An aspartate on a helix of toluene-4-monooxygenase system protein D lies at the heart of the site on this bacterial target, where the CDR2 and CDR3 loops of a nanobody binder converge. Nonpolar side chains and further acidic residues surround it.

Target sequence: MKTVEKLEEGLVGPVLRGVDADIIDAVIAAAEIDNPDREVVVEDRGGYVRVHARGRFRLTRETMERILGRPFELRELEPSLSAFAGHVETGDEEWVWRLHTAAREG

Starting nanobody: EVQLVESGGGLVQPGGSLRLSCAASGFTFSIIPMGWFRQAPGQEREFVALIRNFSGNTDYSDSARGRFTISRDNAKNTVYLQMNSLKPEDTGVYFCAATVYLRARSPRDYEYWGQGTQVTVSS

In silico complex, binder last:
Amino acid sequence: MKTVEKLEEGLVGPVLRGVDADIIDAVIAAAEIDNPDREVVVEDRGGYVRVHARGRFRLTRETMERILGRPFELRELEPSLSAFAGHVETGDEEWVWRLHTAAREG
Amino acid sequence: EVQLVESGGGLVQPGGSLRLSCAASGFTFSIIPMGWFRQAPGQEREFVALIRNFSGNTDYSDSARGRFTISRDNAKNTVYLQMNSLKPEDTGVYFCAATVYLRARSPRDYEYWGQGTQVTVSS
Repeated sequence: MKTVEKLEEGLVGPVLRGVDADIIDAVIAAAEIDNPDREVVVEDRGGYVRVHARGRFRLTRETMERILGRPFELRELEPSLSAFAGHVETGDEEWVWRLHTAAREG
Repeated sequence: EVQLVESGGGLVQPGGSLRLSCAASGFTFSIIPMGWFRQAPGQEREFVALIRNFSGNTDYSDSARGRFTISRDNAKNTVYLQMNSLKPEDTGVYFCAATVYLRARSPRDYEYWGQGTQVTVSS
């Protein structure tokens, strides 16, 4: 999974490819619930969708399960996740995207 | 302050058509699934239709499928219900409602509700 090279003024979050409409719709709805203190920006670019927030974007298993109405593991995002902006920290209960440090060219 | 305001109800003869509108404010309309319910006197609210937030995918009750069409115009923050081939049993108050859930057929799945608009199908 590769990061978006040019971050749009501190926006971070997933870039999704629309192979599963349930997952795309759910991430967009979950973004509002899991990031209530931030404006969620959804950009449809024809072949992919950016779902971002400034500085920090959080997505939780609990919210995805509620929205989908079924058990859900965050790894199920991976087939739909074509890229992302920022650095992602993954766990069983939440994934959090944050701004990079400048040292990521390695 | 979330507001949902329905309009377009009225009296129509069997076989006729009506288009209901629901104007929404106080939330980010484009990321919220929207639905329609109806309630006849002495009945519980009955699911009619749902349209999803981004994909635009729709779900219909058996009684609505083939006759009713839900749609949304995100630029106008408005959801619509086009009702064709109306029957007396379609008579009732129609409610617009909002939910975060993708599959939401129960009234308890919907957090926000409008006041309703009366549809009467009679000779």

Numbering is sequential along each chain, not by an antibody scheme, and the aspartate is target D25. Each candidate adds a mutation to the template, the best design so far. All structures and outcomes are computed, not measured.

## Candidate 1: V100L

Binder V100, in CDR3, rests against target I33. V100L is predicted to make the nanobody a better binder than the template. Leucine keeps the same partner, and its longer side chain probably meets that nonpolar surface more fully. The mutation is carried forward.

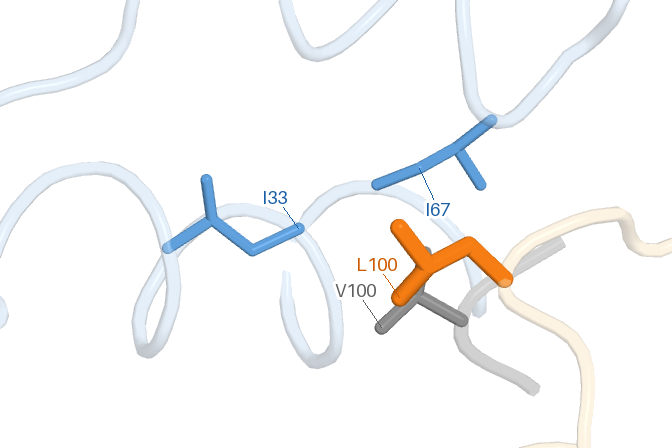
V100L beside target I33 and I67, with the old side chain gray, the new one orange and target residues blue. These views use one predicted model apiece and draw its polar contacts as dashes; the discussion ignores those that don't recur across predictions.

## Candidate 2: I32Y

Binder I32, in CDR1, has no consistent contact with the target. The modelled I32Y complex binds far more tightly than the template. The tyrosine only grazes target E32, but binder I31 now reaches target V40, and binder L100 reaches target A29 and E32, while binder F54 loses contact with target V42. The ring may act indirectly, by positioning the neighbouring loops. The template now carries V100L/I32Y.

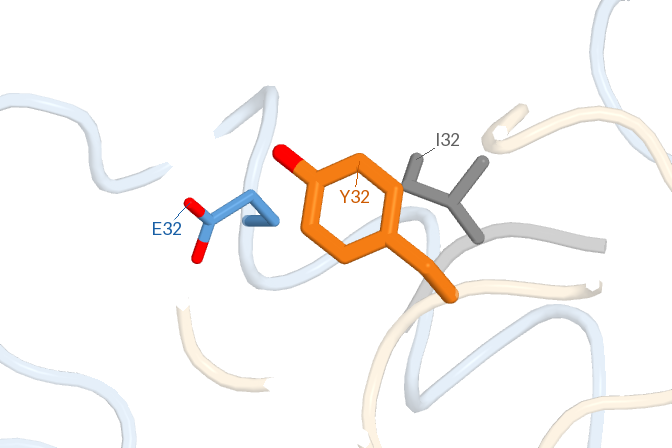
I32Y with target E32.

## Candidate 3: L100I

Binder L100 lies across target A29, E32 and I33. In the L100I variant, the predicted interaction is weakened. Isoleucine retains only I33, and binder I31 and Y101 lose target V40 and I67, respectively. Like valine, it branches near the backbone, which probably limits its reach along the helix. Leucine stays.

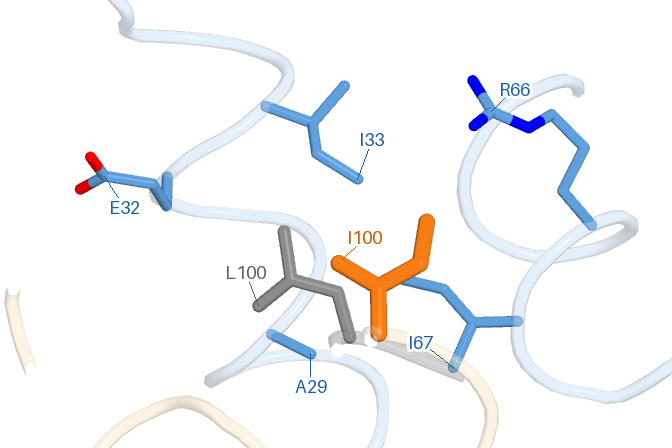
L100I among target A29, E32, I33, R66 and I67.

## Candidate 4: N57K

Binder N57, in CDR2, just brushes target A21. With N57K applied, binding is expected to be maintained. Lysine forms a salt bridge with target D22, and binder Y32 settles against target E32. However, binder L102 loses its contact with D22 and its backbone hydrogen bond to target I67. Gains and losses may cancel, and the mutation is not kept.

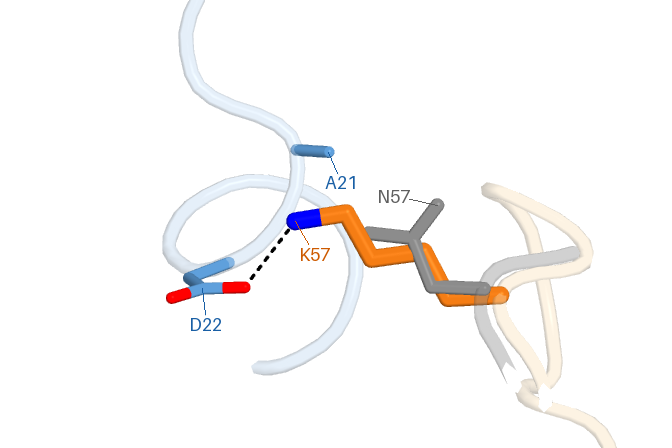
N57K near target A21 and D22.

## Candidate 5: L102K

Binder L102, in CDR3, sits among target D22, D25, A26 and I67, with a hydrogen bond between its backbone and that of I67. L102K makes the binder far inferior to the template in predicted binding. The lysine cannot be placed reliably, so its contacts are unknown. Despite the nearby acids, this spot seems to need a nonpolar side chain.

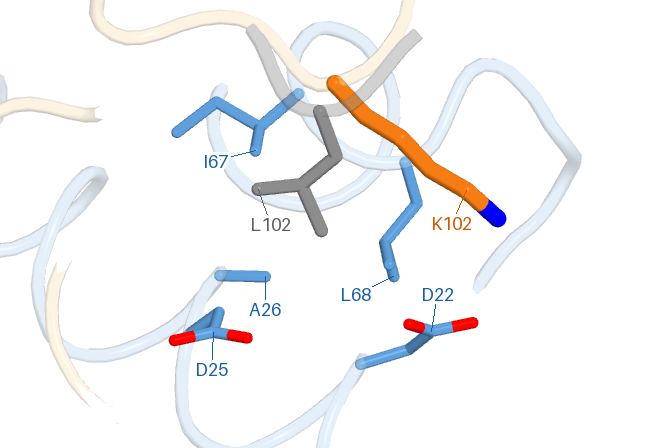
L102K with target D22, D25, A26, I67 and L68.

## Candidate 6: N53T

Binder N53, in CDR2, leans on target D25 and hydrogen-bonds to its backbone. The N53T complex is computed to bind less tightly than the template. Threonine bonds to the D25 side chain instead. Binder F54 trades target I28 for G18, and binder L102 loses its backbone bond to target I67, suggesting that the shorter residue shifts how the loops sit.

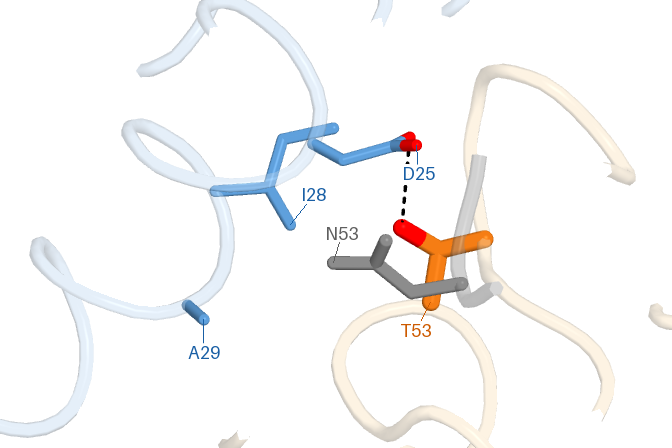
N53T beside target D25, I28 and A29.

## Candidate 7: S55H

Binder S55, in CDR2, hydrogen-bonds to target D25 through both backbone and side chain. In the S55H variant, the modelled interaction is greatly weakened. Histidine keeps these bonds and presses on target A21, I24 and D25, while binder Y32 meets target E32. Yet binder R52 loses its packing against D25, and binder F54 its backbone bond to it. The ring probably crowds the network around the aspartate.

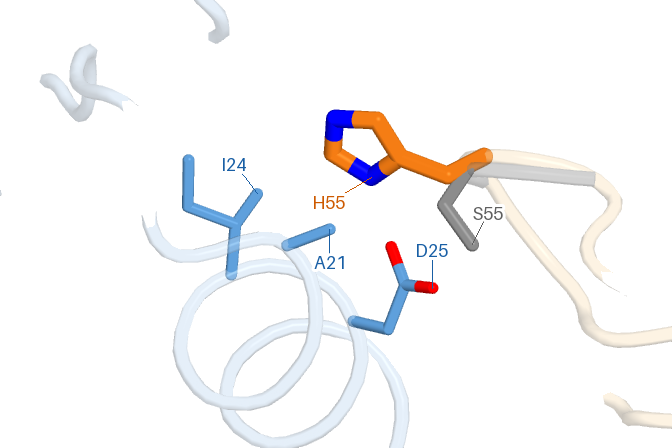
S55H with target A21, I24 and D25.

## Candidate 8: S30K

Binder S30, in CDR1, makes only glancing contact with target I28. With S30K applied, predicted binding is about the same. Lysine lies against target V42 and hydrogen-bonds to its backbone, and binder Y32 closes on target E32. The cost of ordering a flexible side chain may offset these additions. The template is unchanged.

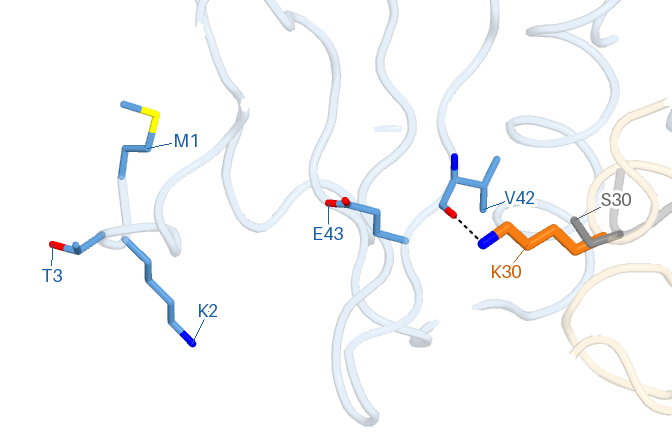
S30K near target M1, K2, T3, V42 and E43.

## Candidate 9: I31W

Binder I31, in CDR1, fits against target I28, E32 and V40. I31W is predicted to leave the nanobody a far poorer binder than the template. Tryptophan keeps these partners and adds target V42, so the contacts alone do not explain the drop. Its bulk may be hard to accommodate.

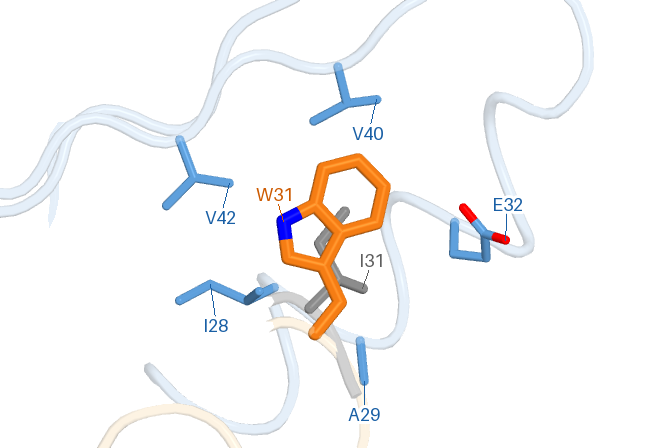
I31W among target I28, E32, V40 and V42.

## Candidate 10: I31Y

Tyrosine replaces the same binder isoleucine, next to target I28, E32 and V40. The modelled I31Y complex binds less tightly than the template. Tyrosine adds contact with target V42 and a hydrogen bond to the V40 backbone, but binder L100 loses target E32. Together with tryptophan, this suggests that larger rings fit progressively worse here.

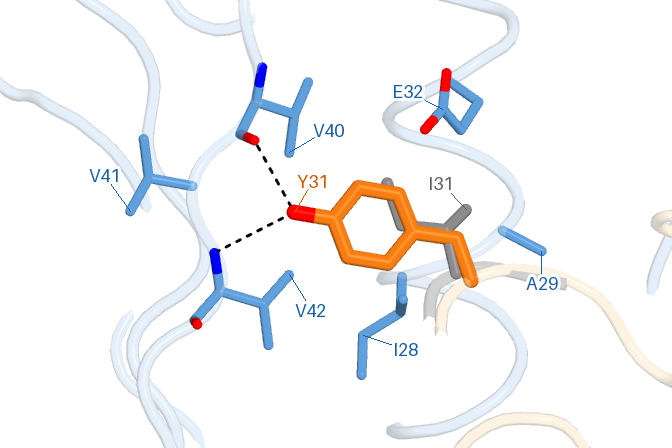
I31Y beside target I28, E32, V40 and V42.

## Candidate 11: F54M

Binder F54, in CDR2, nestles among target I24, I28, D44 and V49, between helix and strands, and its backbone bonds to target D25. In the F54M variant, the computed interaction is preserved. Methionine keeps all of these except I24. Binder Y32 gains contact with target E32, while binder L102 loses its backbone bond to target I67. A flexible nonpolar chain apparently can stand in for the ring, though the template keeps phenylalanine.

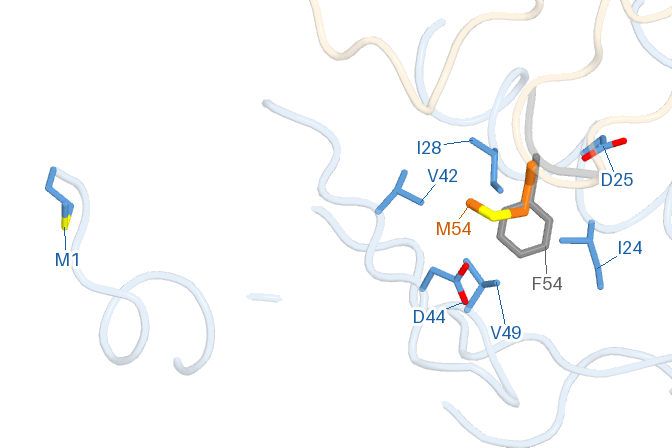
F54M among target I24, D25, I28, D44 and V49.

## Candidate 12: F54Y

F54Y adds a hydroxyl to the binder ring that touches target I24, I28, D44 and V49. With it applied, binding is expected to hold steady. Tyrosine loses D44 but retains the nonpolar partners and the backbone bond to target D25, which probably matter more. The mutation is not carried forward.

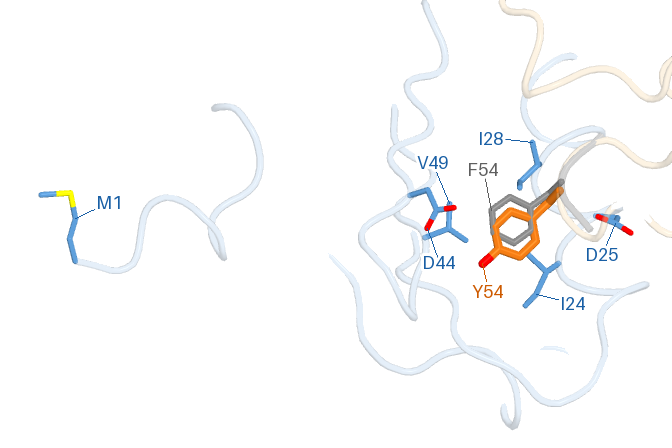
F54Y with target I24, D25, I28, D44 and V49.

## Candidate 13: F54D

F54D puts a short acid in place of the binder ring lying against target I24, I28, D44 and V49. In predicted binding, it makes the binder far inferior to the template. No dependable bound arrangement emerges. Aspartate would likely forfeit the nonpolar packing and bring negative charge near target D25 and D44.

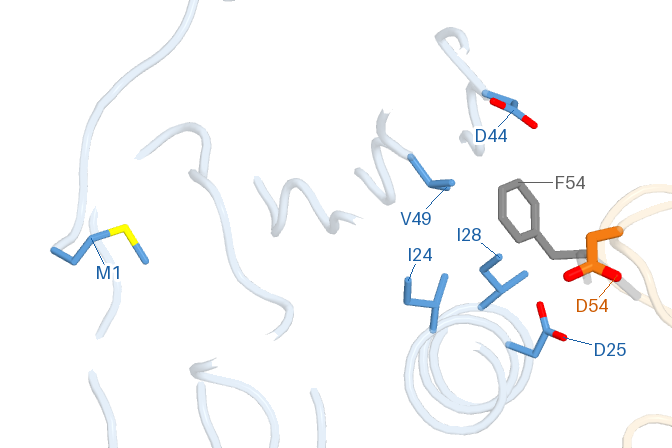
F54D beside target I24, D25, I28, D44 and V49.

## Candidate 14: I31D

Binder I31, which touches target I28, E32 and V40, becomes aspartate. The I31D complex is predicted to bind less tightly than the template. Aspartate still meets I28 and E32 but no longer reaches V40. Repulsion from the nearby E32 carboxylate and the smaller nonpolar surface probably both contribute.

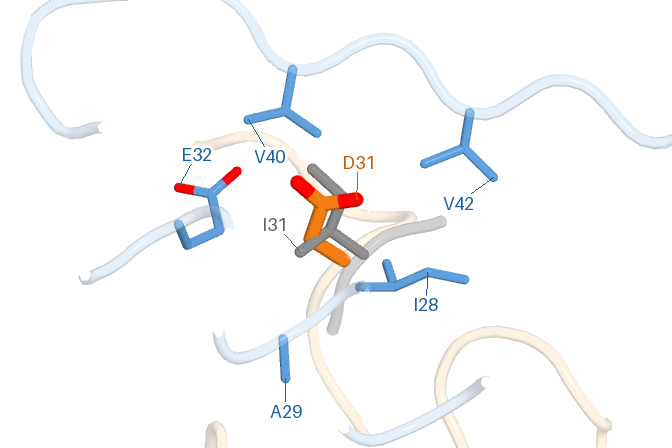
I31D near target I28, E32 and V40.

## Candidate 15: S55T

S55T adds a methyl group to the binder serine that hydrogen-bonds to target D25. In this variant, the computed interaction is sharply weakened. Threonine keeps the bonds and rests against target A21 and D25, so no lost contact explains the result. Since histidine also fares badly, there may be room only for a very small residue.

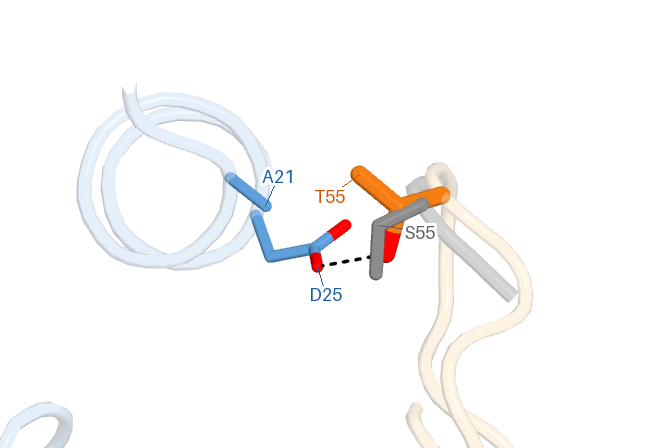
S55T with target A21 and D25.

## Candidate 16: L102F

Binder L102 contacts target D22, D25, A26 and I67. With L102F applied, predicted binding is reduced. Phenylalanine keeps these partners and the backbone bond to I67, and adds target L68. Binder Y32 also meets target E32, and binder R103 bonds to the backbone of target G69. These gains leave the decline unexplained, though the ring may suit the space less well than leucine does.

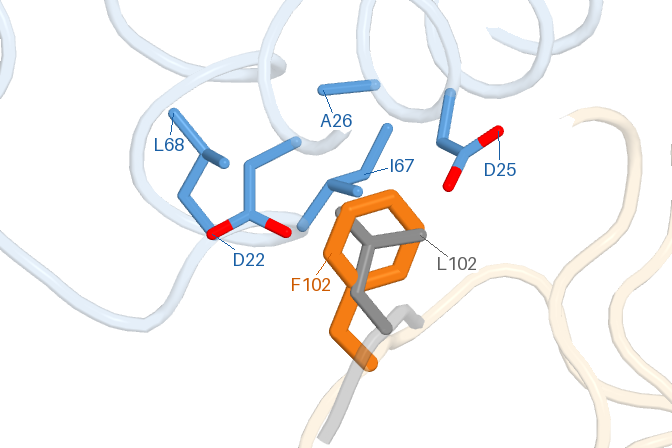
L102F among target D22, D25, A26, I67 and L68.

## Candidate 17: Y32R

Binder Y32 only skims target E32. Y32R is predicted to make the nanobody a much weaker binder than the template. Arginine forms no lasting target contact, even with that glutamate. Binder I31 loses target V40 and binder L100 loses target A29, contacts that arrived with tyrosine, which supports an indirect role for the ring.

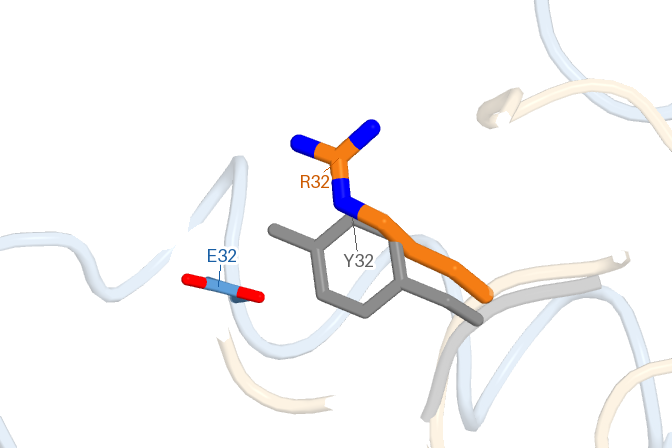
Y32R beside target E32.

## The resulting design

The best design overall is candidate 2, V100L/I32Y, which is predicted to bind far better than the start and has a confidently modelled interface.

Final sequence: EVQLVESGGGLVQPGGSLRLSCAASGFTFSIYPMGWFRQAPGQEREFVALIRNFSGNTDYSDSARGRFTISRDNAKNTVYLQMNSLKPEDTGVYFCAATLYLRARSPRDYEYWGQGTQVTVSS

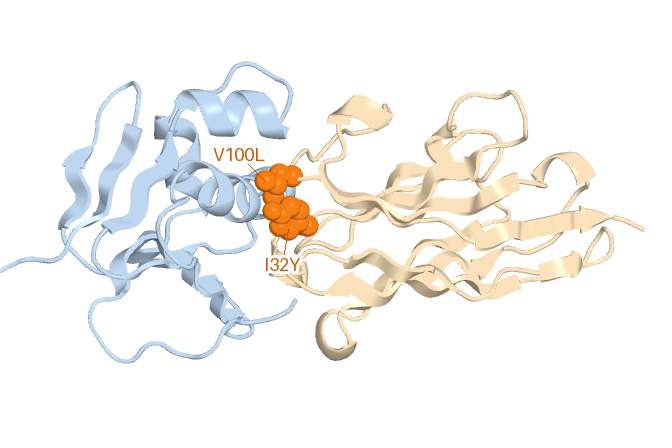
The whole final complex, with the target pale blue, the binder pale orange and the V100L/I32Y side chains as orange spheres.

The predictions favor a snug polar network around target D25, flanked by nonpolar packing. In the binder's CDR2, N53 and a small S55 supply hydrogen bonds, while R52, never varied, forms salt bridges with target D22 and D25. Binder position 54 needs a sizeable, mostly nonpolar side chain, with phenylalanine, methionine and tyrosine about equal. Leucine is preferred at binder positions 100 and 102, isoleucine at 31, and tyrosine at 32, where it appears to support its neighbours.

The predictions disfavor the charged residues tried at binder positions 31, 32, 54 and 102, aromatic rings at 31 and 102, branching near the backbone at 53 and 100, and extra bulk at 55. Lysine at 30 or 57 adds contacts without a predicted gain, so fit at the core appears to matter more than new contacts at the rim.